# Binding a Mixed Polar and Nonpolar Surface on a Campylobacter Beta-Lactamase

A surface that mixes charged and nonpolar side chains poses a chemical problem: a binder must cover the greasy patches without stripping water from charges it cannot pair. The largely helical site on this Campylobacter beta-lactamase is such a surface, and its partner here is a 66-residue minibinder. All structures are modeled, so every effect on binding is a prediction rather than a measurement.

Target sequence: MRKILLCLIVAASALLAAQTRSSNEMATAPASTPTNLTNKQFEDALAMYRVSDFSEAARLFNLACEGGHARACYDLGAMIASGKVAAKQPGTAAKFYERACKMGDKLGCYALAYACQTGAGIAKDEARAYELYKNSCELGLAKGCNEAGFMSERGMGVNADVKAAVKFYEKACKMVLEVGCENAKILKR

Starting binder: MSRLNRRLAKLGERRGIVIEESYTAEEIVRLIRRFVGQDADATPVSREIAMEMLEEEIEEIYEAEE

A model of the two together, with the target as the first chain:
């Protein structure tokens, strides 16, 4: 009896997973509509921010973030960290930065890295900060490359490596970040 | 480097800016402000907030000098 019940549970779970996969495939075209809604919610949040309606801006950013808009998660986190919504809540902000980073937002990864580096709302962890800056760099953020270079140069969260630092700074420089060019120049002297 | 310059240099270093000993406090602050204010990847929201946070950090350093 117990083995038969276990088999039925496994089969039902497999069937549910198949139906969920099929339902997601069928909803792909309707899901573009929720994506359009979340993009509009993001744009409306920016409009509310511009007129200093910060509570409405935060509400709309949160809706867009819940709908999968990675940049909205980042902007909401920045508002929470800076006290635009209520008292500054760096721990809550770090959670939104982490969500944005997991969704592939390069600014979310950068902001989470900074929070880890400084211990703002999350345990100070320079090794994690270095990996997050590298991730933001790989996502195409020039200042993420520059921070990874700086941490490599100074041995922060990673063994000091001048050659790695120069490569990171030069990558930031090629991405038209002037500071990256200057850092590489200084270090090569 | 003066105590003021060392504290300002630390703000720059947190942002990956290498600060040379010859830089004045004005040069350090100008460099950091340019780095934050000219962030091509920032949104209007994140640029404004990053500038506000920077100015708070600068103000705190100058107040601590008094």
């Amino acid at each position: 009896m117990r083995k038969i019940l276990l088999c039925l549970i496994v089969a039902a779970s497999a069937l549910l997973a198949a139906q969920t996969r099929s339902s997601n495939e069928m909803a792909t075209a309707p899901a573009s509509t929720p994506t359009n809604l979340t993009n509009k919610q993001f744009e409306d949040a920016l409009a509310m921010y511009r007129v200093s309606d910060f509570s409405e801006a935060a509400r709309l950013f949160n809706l867009a973030c819940e709908g999968g808009h990675a940049r909205a998660c980042y902007d909401l986190g920045a508002m929470i960290a800076s006290g635009k919504v209520a008292a500054k809540q760096p721990g809550t902000a770090a959670k939104f930065y982490e969500r944005a980073c997991k969704m592939g937002d390069k600014l979310g990864c950068y902001a989470l890295a900074y929070a880890c580096q400084t211990g703002a709302g999350i345990a100070k962890d320079e090794a994690r900060a270095y990996e997050l800056y590298k991730n933001s760099c790989e996502l195409g953020l020039a200042k993420g490359c520059n921070e990874a270079g700086f941490m490599s140069e100074r041995g922060m969260g990673v063994n000091a490596d001048v050659k790695a630092a120069v490569k990171f700074y030069e990558k930031a420089c090629k991405m038209v970040l002037e500071v990256g060019c200057e850092n590489a120049k200084i270090l090569k002297r | 480097m003066s105590r003021l310059n060392r504290r300002l240099a630390k703000l720059g270093e947190r942002r990956g800016i290498v600060i040379e000993e010859s830089y004045t406090a004005e040069e350090i602050v100008r460099l950091i402000r340019r780095f934050v204010g000219q962030d091509a990847d920032a949104t209007p929201v994140s640029r404004e907030i990053a500038m506000e946070m920077l100015e708070e950090e600068i103000e705190e350093i100058y107040e601590a000098e008094e």

The binder's helix 1 and the loop after it lie near target Asn146, Phe150 and Asn183. Helix 2 and the second loop pass target Lys143 and Lys106, and helix 3 rests against target Tyr49, Ala78 and Lys84. Each mutant is made from the running best, initially the starting binder, and its mutations carry forward only if predicted binding improves.

## The loops between the helices

Asp41→Thr, in the binder's second loop, is predicted to destabilize the complex. Aspartate forms a salt bridge with target Lys106 and rests against Leu141, whereas threonine only grazes target Leu107 and Leu141. The likely cost is the lost charge pair, which a neutral hydroxyl cannot replace.

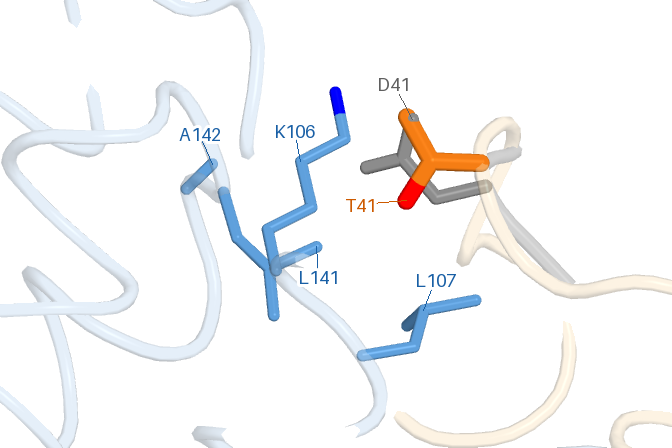
Asp41→Thr, with the old side chain in gray, the new one in orange, and target Lys106, Leu107, Leu141 and Ala142 in blue. Only one of the repeated predictions is pictured each time, with dashes for its possible hydrogen bonds; the text goes by what most predictions agree on, which may be fewer bonds.

With Asp41→Ile at the same position, predicted affinity decreases sharply. The model cannot place this mutant reliably, so its contacts are unknown. A branched hydrocarbon plausibly suits the neighborhood of target Lys106 even less than threonine does.

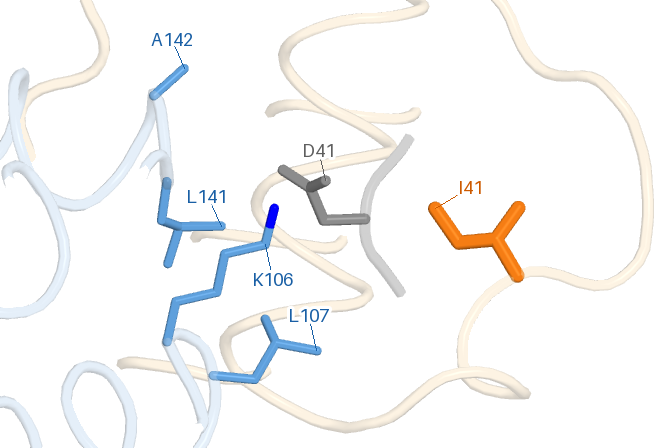
Asp41→Ile, laid onto the earlier pose, beside target Lys106, Leu107, Leu141 and Ala142.

Combining Asp41→Glu with Arg15→Met in helix 1 and Val45→Ala in helix 3 leaves predicted affinity about the same, and the running best stands. Glutamate keeps the salt bridge to target Lys106 and adds a backbone hydrogen bond to Arg71, consistent with a preference for an acid here. Alanine retains target Tyr49 but loses Phe61 and Asp75, while binder residue 15 makes little contact either way. Gains and losses may cancel.

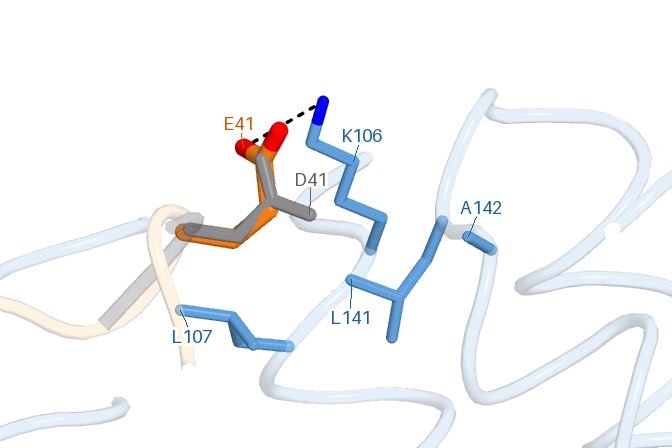
Asp41→Glu beside target Lys106, Leu107, Leu141 and Ala142.

Val18→Arg, in the first loop, is predicted to stabilize the complex and becomes the running best. Valine lies against target Phe150, Asn183 and Ile186. Arginine gives up Phe150 but still touches Ile186, hydrogen-bonds to Asn183 and reaches target Glu153 to form a salt bridge. That pairing apparently outweighs both the nearby positive charge of target Arg154 and the loss of salt bridges from binder Glu13 and Glu20.

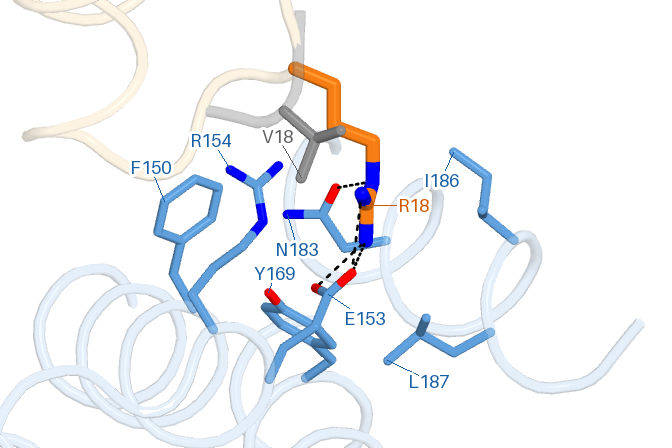
Val18→Arg among target Phe150, Glu153, Arg154, Asn183 and Ile186.

## The helices and their adjoining loops

The mutant carrying Ile17→Met in the first loop, Phe35→Tyr in helix 2 and Glu57→Ile in helix 3 is a much poorer predicted binder. The aromatic ring trades target Val179 for Lys143, and the other two positions lose their faint contacts. The whole binder shifts, and its Gly16 loses backbone hydrogen bonds to target Asn146 and Glu147. Tyrosine's hydroxyl may fit badly in a nonpolar spot, but its effect is not isolated.

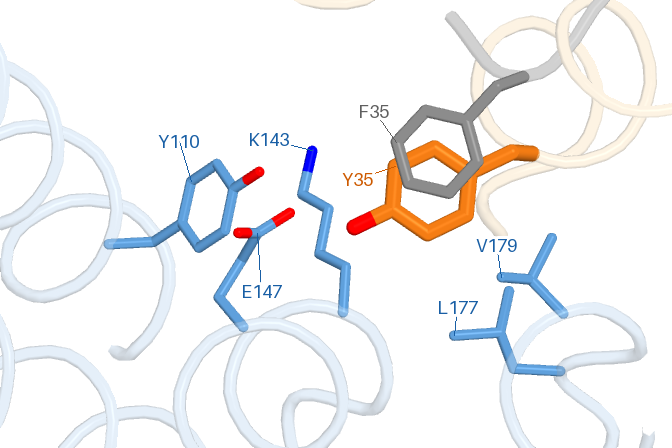
Phe35→Tyr among target Tyr110, Lys143, Glu147, Leu177 and Val179.

Pro44→Ser, at the start of helix 3, makes the design less likely to bind, by the model. Neither residue touches the target consistently, so contacts do not explain the result. Proline's restricted backbone may help set the beginning of the helix.

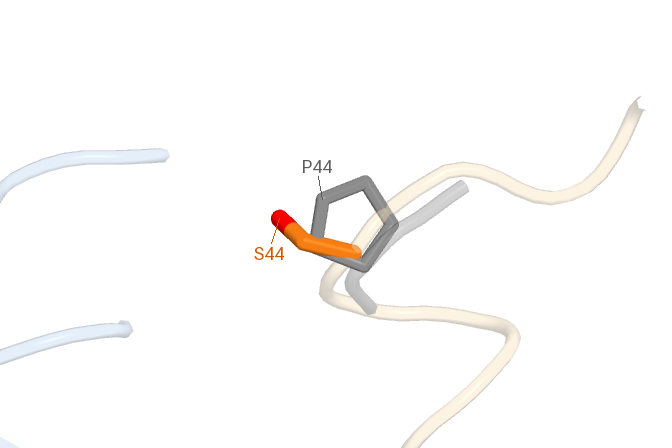
Pro44→Ser, with no target residue near enough to be drawn.

When Glu13→Val in helix 1 joins Glu52→Ile and Glu57→Pro in helix 3, predicted affinity decreases. Valine only brushes target Phe150, against which the glutamate packs, and isoleucine cannot keep the salt bridge to target Lys84. Proline makes no lasting contact and, lacking a backbone NH, may disturb the helix. Any of the three could contribute.

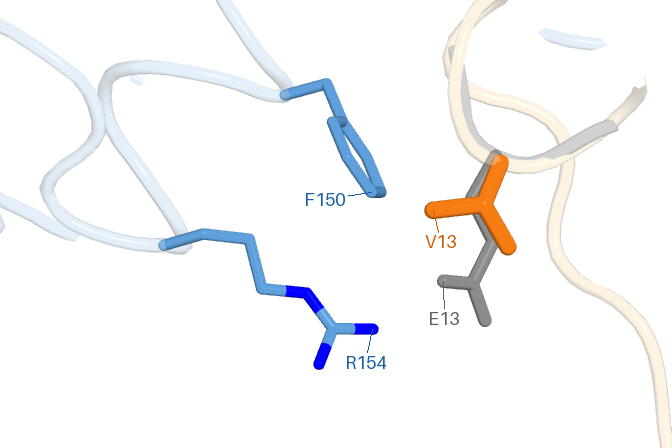
Glu13→Val beside target Phe150 and Arg154.

Glu13→Gln and Arg15→Ser in helix 1, with Asp39→Glu in the second loop, are predicted to destabilize the complex greatly. Glutamine still covers target Phe150, but the backbone hydrogen bond from binder residue 15 moves from target Glu147 to Asn146, and binder Gly16 loses its bonds to both. Binder Glu39 touches target Leu141 and Lys143 without aspartate's salt bridge to that lysine. Conserving a charge evidently need not conserve its pairing.

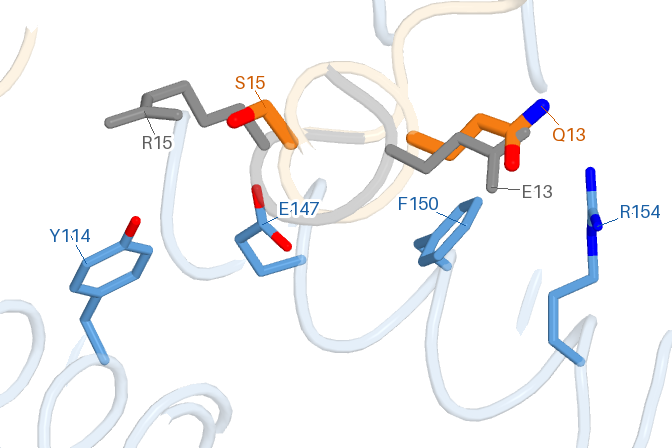
Arg15→Ser and Glu13→Gln near target Tyr114, Glu147, Phe150 and Arg154.

A mutant with Arg14→Glu in helix 1, Asp39→Val in the second loop and Glu56→Asp in helix 3 is far less likely to bind, by the model. In the running best, these positions respectively touch target Thr118 and form salt bridges with target Lys143 and Lys88. No dependable arrangement emerges for the mutant, so disruption of those pairs is only a possible explanation.

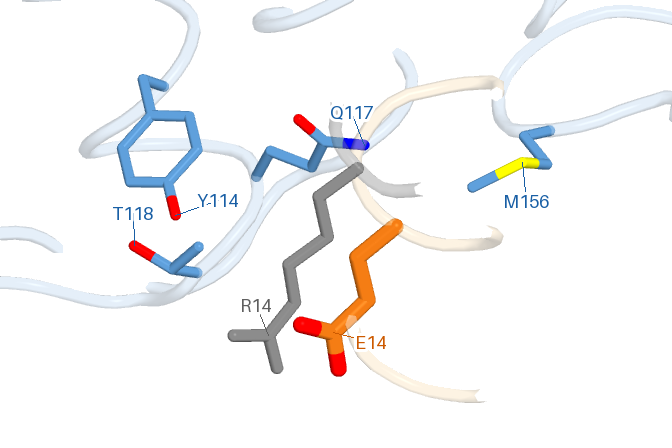
Arg14→Glu, laid onto the earlier pose, near target Tyr114, Gln117, Thr118 and Met156.

## The loops and helix 3

Asn5→Ala in helix 1, with Gln38→Phe and Ala40→Glu in the second loop, gives a better predicted binder, and all three enter the running best. None of the original residues holds a steady target contact, nor does the new alanine. Phenylalanine settles against target Lys143, Val176 and Leu177, with a backbone hydrogen bond to Lys143. Glutamate lies along target Leu141, Ala142 and Lys143 and hydrogen-bonds to the backbone of the latter two.

A ring suits nonpolar side chains, and a carboxylate suits backbone NH groups, so the loop mutations probably account for the gain, though their shares are unknown. Binder Arg34 also gains a salt bridge to target Glu178, while binder Asp39 loses its bridge to target Lys143.

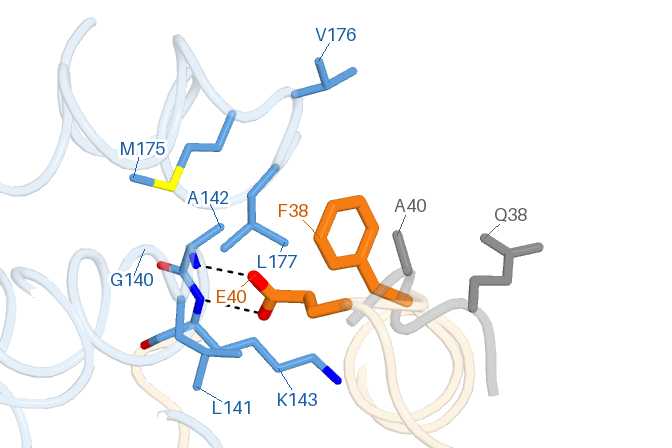
Ala40→Glu and Gln38→Phe near target Leu141, Ala142, Lys143, Val176 and Leu177.

With Val45→Leu, Glu48→Phe and Glu52→Arg, all in helix 3, predicted affinity decreases steeply. Valine nestles among target Leu46, Tyr49, Phe61 and Asp75, but the larger leucine keeps only Leu46. Phenylalanine still touches target Tyr49 yet cannot reproduce glutamate's hydrogen bond, and arginine forfeits the salt bridge to target Lys84. Both shape and polar pairing seem to suffer.

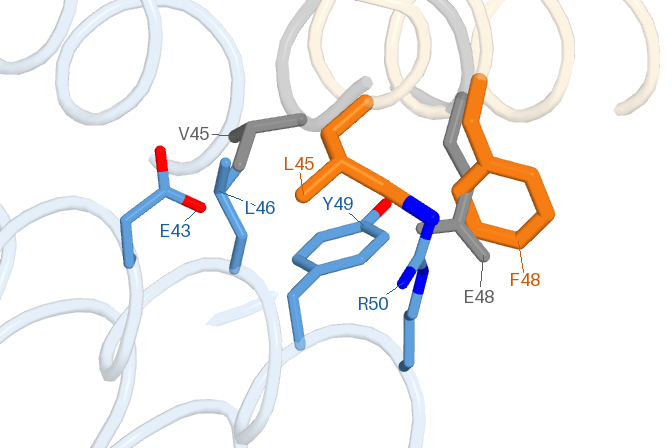
Val45→Leu and Glu48→Phe, with the old binder laid onto the new pose, near target Glu43, Leu46, Tyr49 and Arg50.

Gly16→Leu in the first loop, together with Glu48→Trp and Glu57→Leu in helix 3, yields a far poorer predicted binder. The model finds no trustworthy placement for it. In the running best, the glycine backbone hydrogen-bonds to target Asn146, Glu147 and Asn183, a close approach that a side chain could obstruct. Replacing the glutamates, which bond to target Tyr49 and skim Tyr114, may add to the cost.

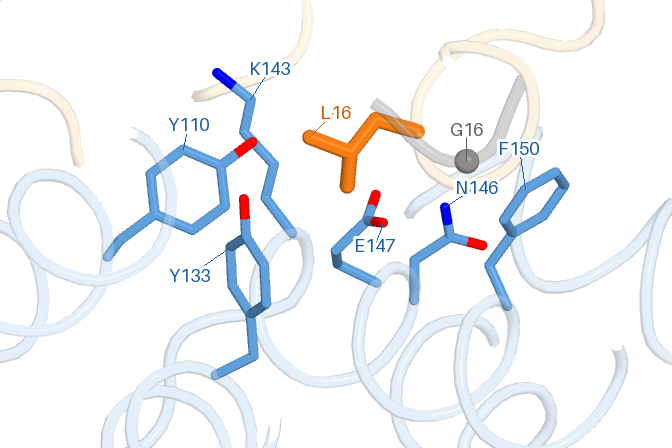
Gly16→Leu, laid onto the earlier pose, among target Tyr110, Tyr133, Asn146, Glu147 and Phe150.

Thr43→Arg, in the second loop, is predicted to destabilize the complex severely. Threonine fits among target Phe42, Leu46, Arg71 and Asp75 and hydrogen-bonds to Asp75. Arginine keeps only Phe42, and even the binder's Gly16 loses bonds to target Asn146 and Glu147. Although an acid is nearby, the site appears too confined for a long cation.

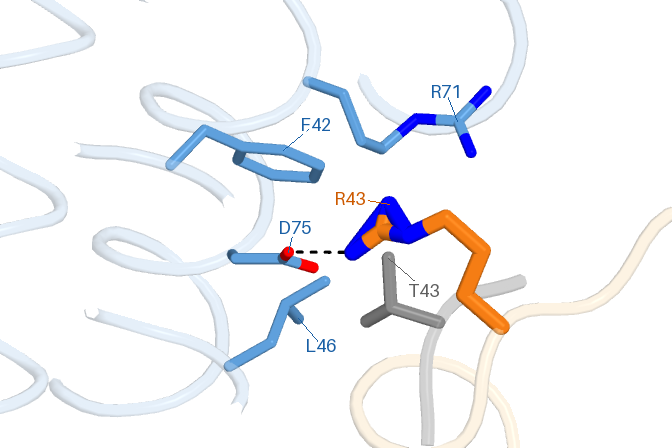
Thr43→Arg among target Phe42, Leu46, Arg71 and Asp75.

The loop mutations Gly16→Met and Glu40→Met, with Glu48→Met in helix 3, make binding much less likely, by the model. Binder Met16 touches a broad patch that includes target Gln117, Phe150 and Met156, but glycine's backbone hydrogen bonds are gone. Binder Met40 leaves the target backbone for Leu107, and binder Met48 meets target Tyr49 without a hydrogen bond. New packing seemingly fails to repay the lost polar interactions.

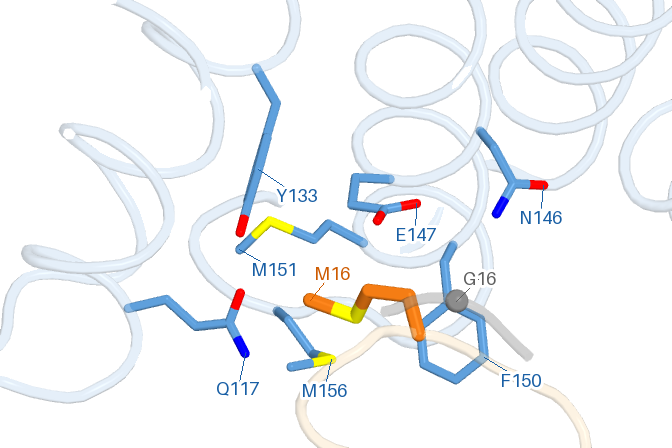
Gly16→Met among target Gln117, Asn146, Glu147, Phe150, Met151 and Met156.

## Helix 2 and its surroundings

When Phe38→Tyr in the second loop accompanies Glu52→Phe and Met53→Arg in helix 3, predicted affinity decreases greatly. Tyrosine adds a hydrogen bond to the backbone of target Met175 but no longer packs against Lys143 or Val176. Binder Phe52 exchanges the salt bridge with target Lys84 for contact with Ser82, and binder Arg53 leaves target Ala81 while bonding to Tyr97. Binder Glu40 also loses its hold on target Leu141 and Ala142. The new hydrogen bonds apparently do not compensate.

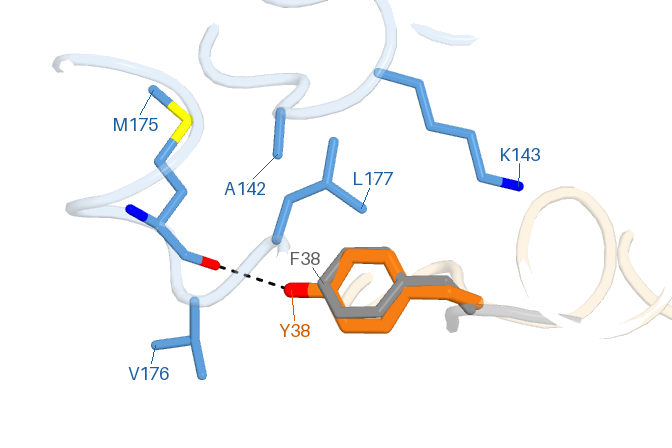
Phe38→Tyr beside target Ala142, Lys143, Met175, Val176 and Leu177.

Phe35→Ile, in helix 2, leaves predicted affinity essentially unchanged and is not carried forward. Isoleucine stays against target Lys143 but loses the backbone hydrogen bond to it, along with contacts to Leu177 and Val179. New interactions, from binder Arg14 to target Gln117 and binder Glu57 to target Tyr114, may offset this. The ring itself seems dispensable.

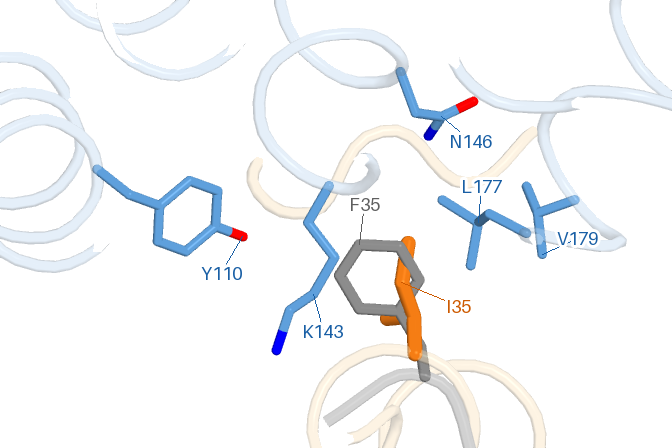
Phe35→Ile among target Tyr110, Lys143, Asn146, Leu177 and Val179.

With Arg14→Gln in helix 1, Arg34→Lys in helix 2 and Glu66→Ala at the C-terminus, predicted affinity increases, and this mutant becomes the running best. The contacts offer no clear reason. Glutamine, like arginine, only skims the target around Tyr114 and Thr118, lysine preserves the salt bridge to target Glu178, and neither terminal residue makes steady contact.

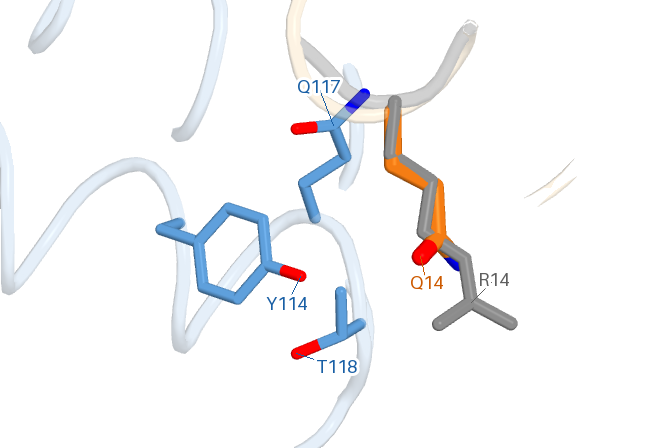
Arg14→Gln near target Tyr114, Gln117 and Thr118.

Phe38→Met, in the second loop, produces a much poorer predicted binder. Where the ring lies against target Lys143, Val176 and Leu177, methionine only grazes Lys143 and Leu177. Binder residues 36 and 38 both lose backbone hydrogen bonds to target Lys143. This single mutation suggests that the patch needs the ring's broad, rigid shape as well as its hydrophobicity.

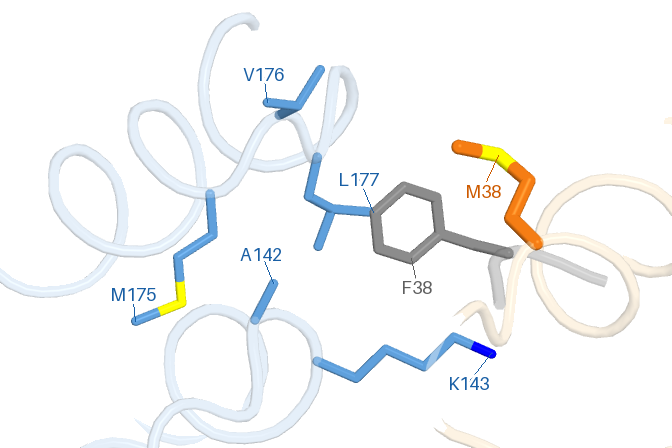
Phe38→Met beside target Ala142, Lys143, Met175, Val176 and Leu177.

## The whole interface

The overall best design carries Asn5→Ala, Arg14→Gln, Val18→Arg, Arg34→Lys, Gln38→Phe, Ala40→Glu and Glu66→Ala. It is a far better predicted binder than the starting design, and its interface is modeled with confidence.

Final sequence: MSRLARRLAKLGEQRGIRIEESYTAEEIVRLIRKFVGFDEDATPVSREIAMEMLEEEIEEIYEAEA

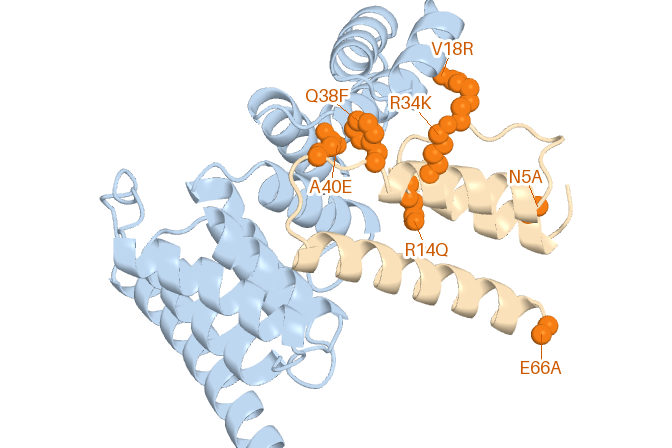
The final complex, with the target in pale blue, the binder in pale orange and side chains that differ from the start as orange spheres.

The predictions favor a binder whose loops closely match the target's local chemistry. Single mutations give the clearest evidence: arginine at binder position 18 to reach target Glu153, phenylalanine at 38 against target Val176 and Leu177, an acid at 41 beside target Lys106, and a compact threonine at 43 bonded to target Asp75. Proline is preferred to serine at binder position 44, while 35 accepts phenylalanine or isoleucine.

Combined mutations give more tentative support to glycine at binder position 16 and glutamate at 40, both involved in backbone hydrogen bonds. Along helix 3, they favor a small nonpolar residue at 45 and glutamates at 48 and 52, facing target Tyr49 and Lys84. The predictions disfavor bulk at binder positions 16, 43 and 45, a flexible replacement for the ring at 38, and nonpolar side chains in place of acids that already have polar partners.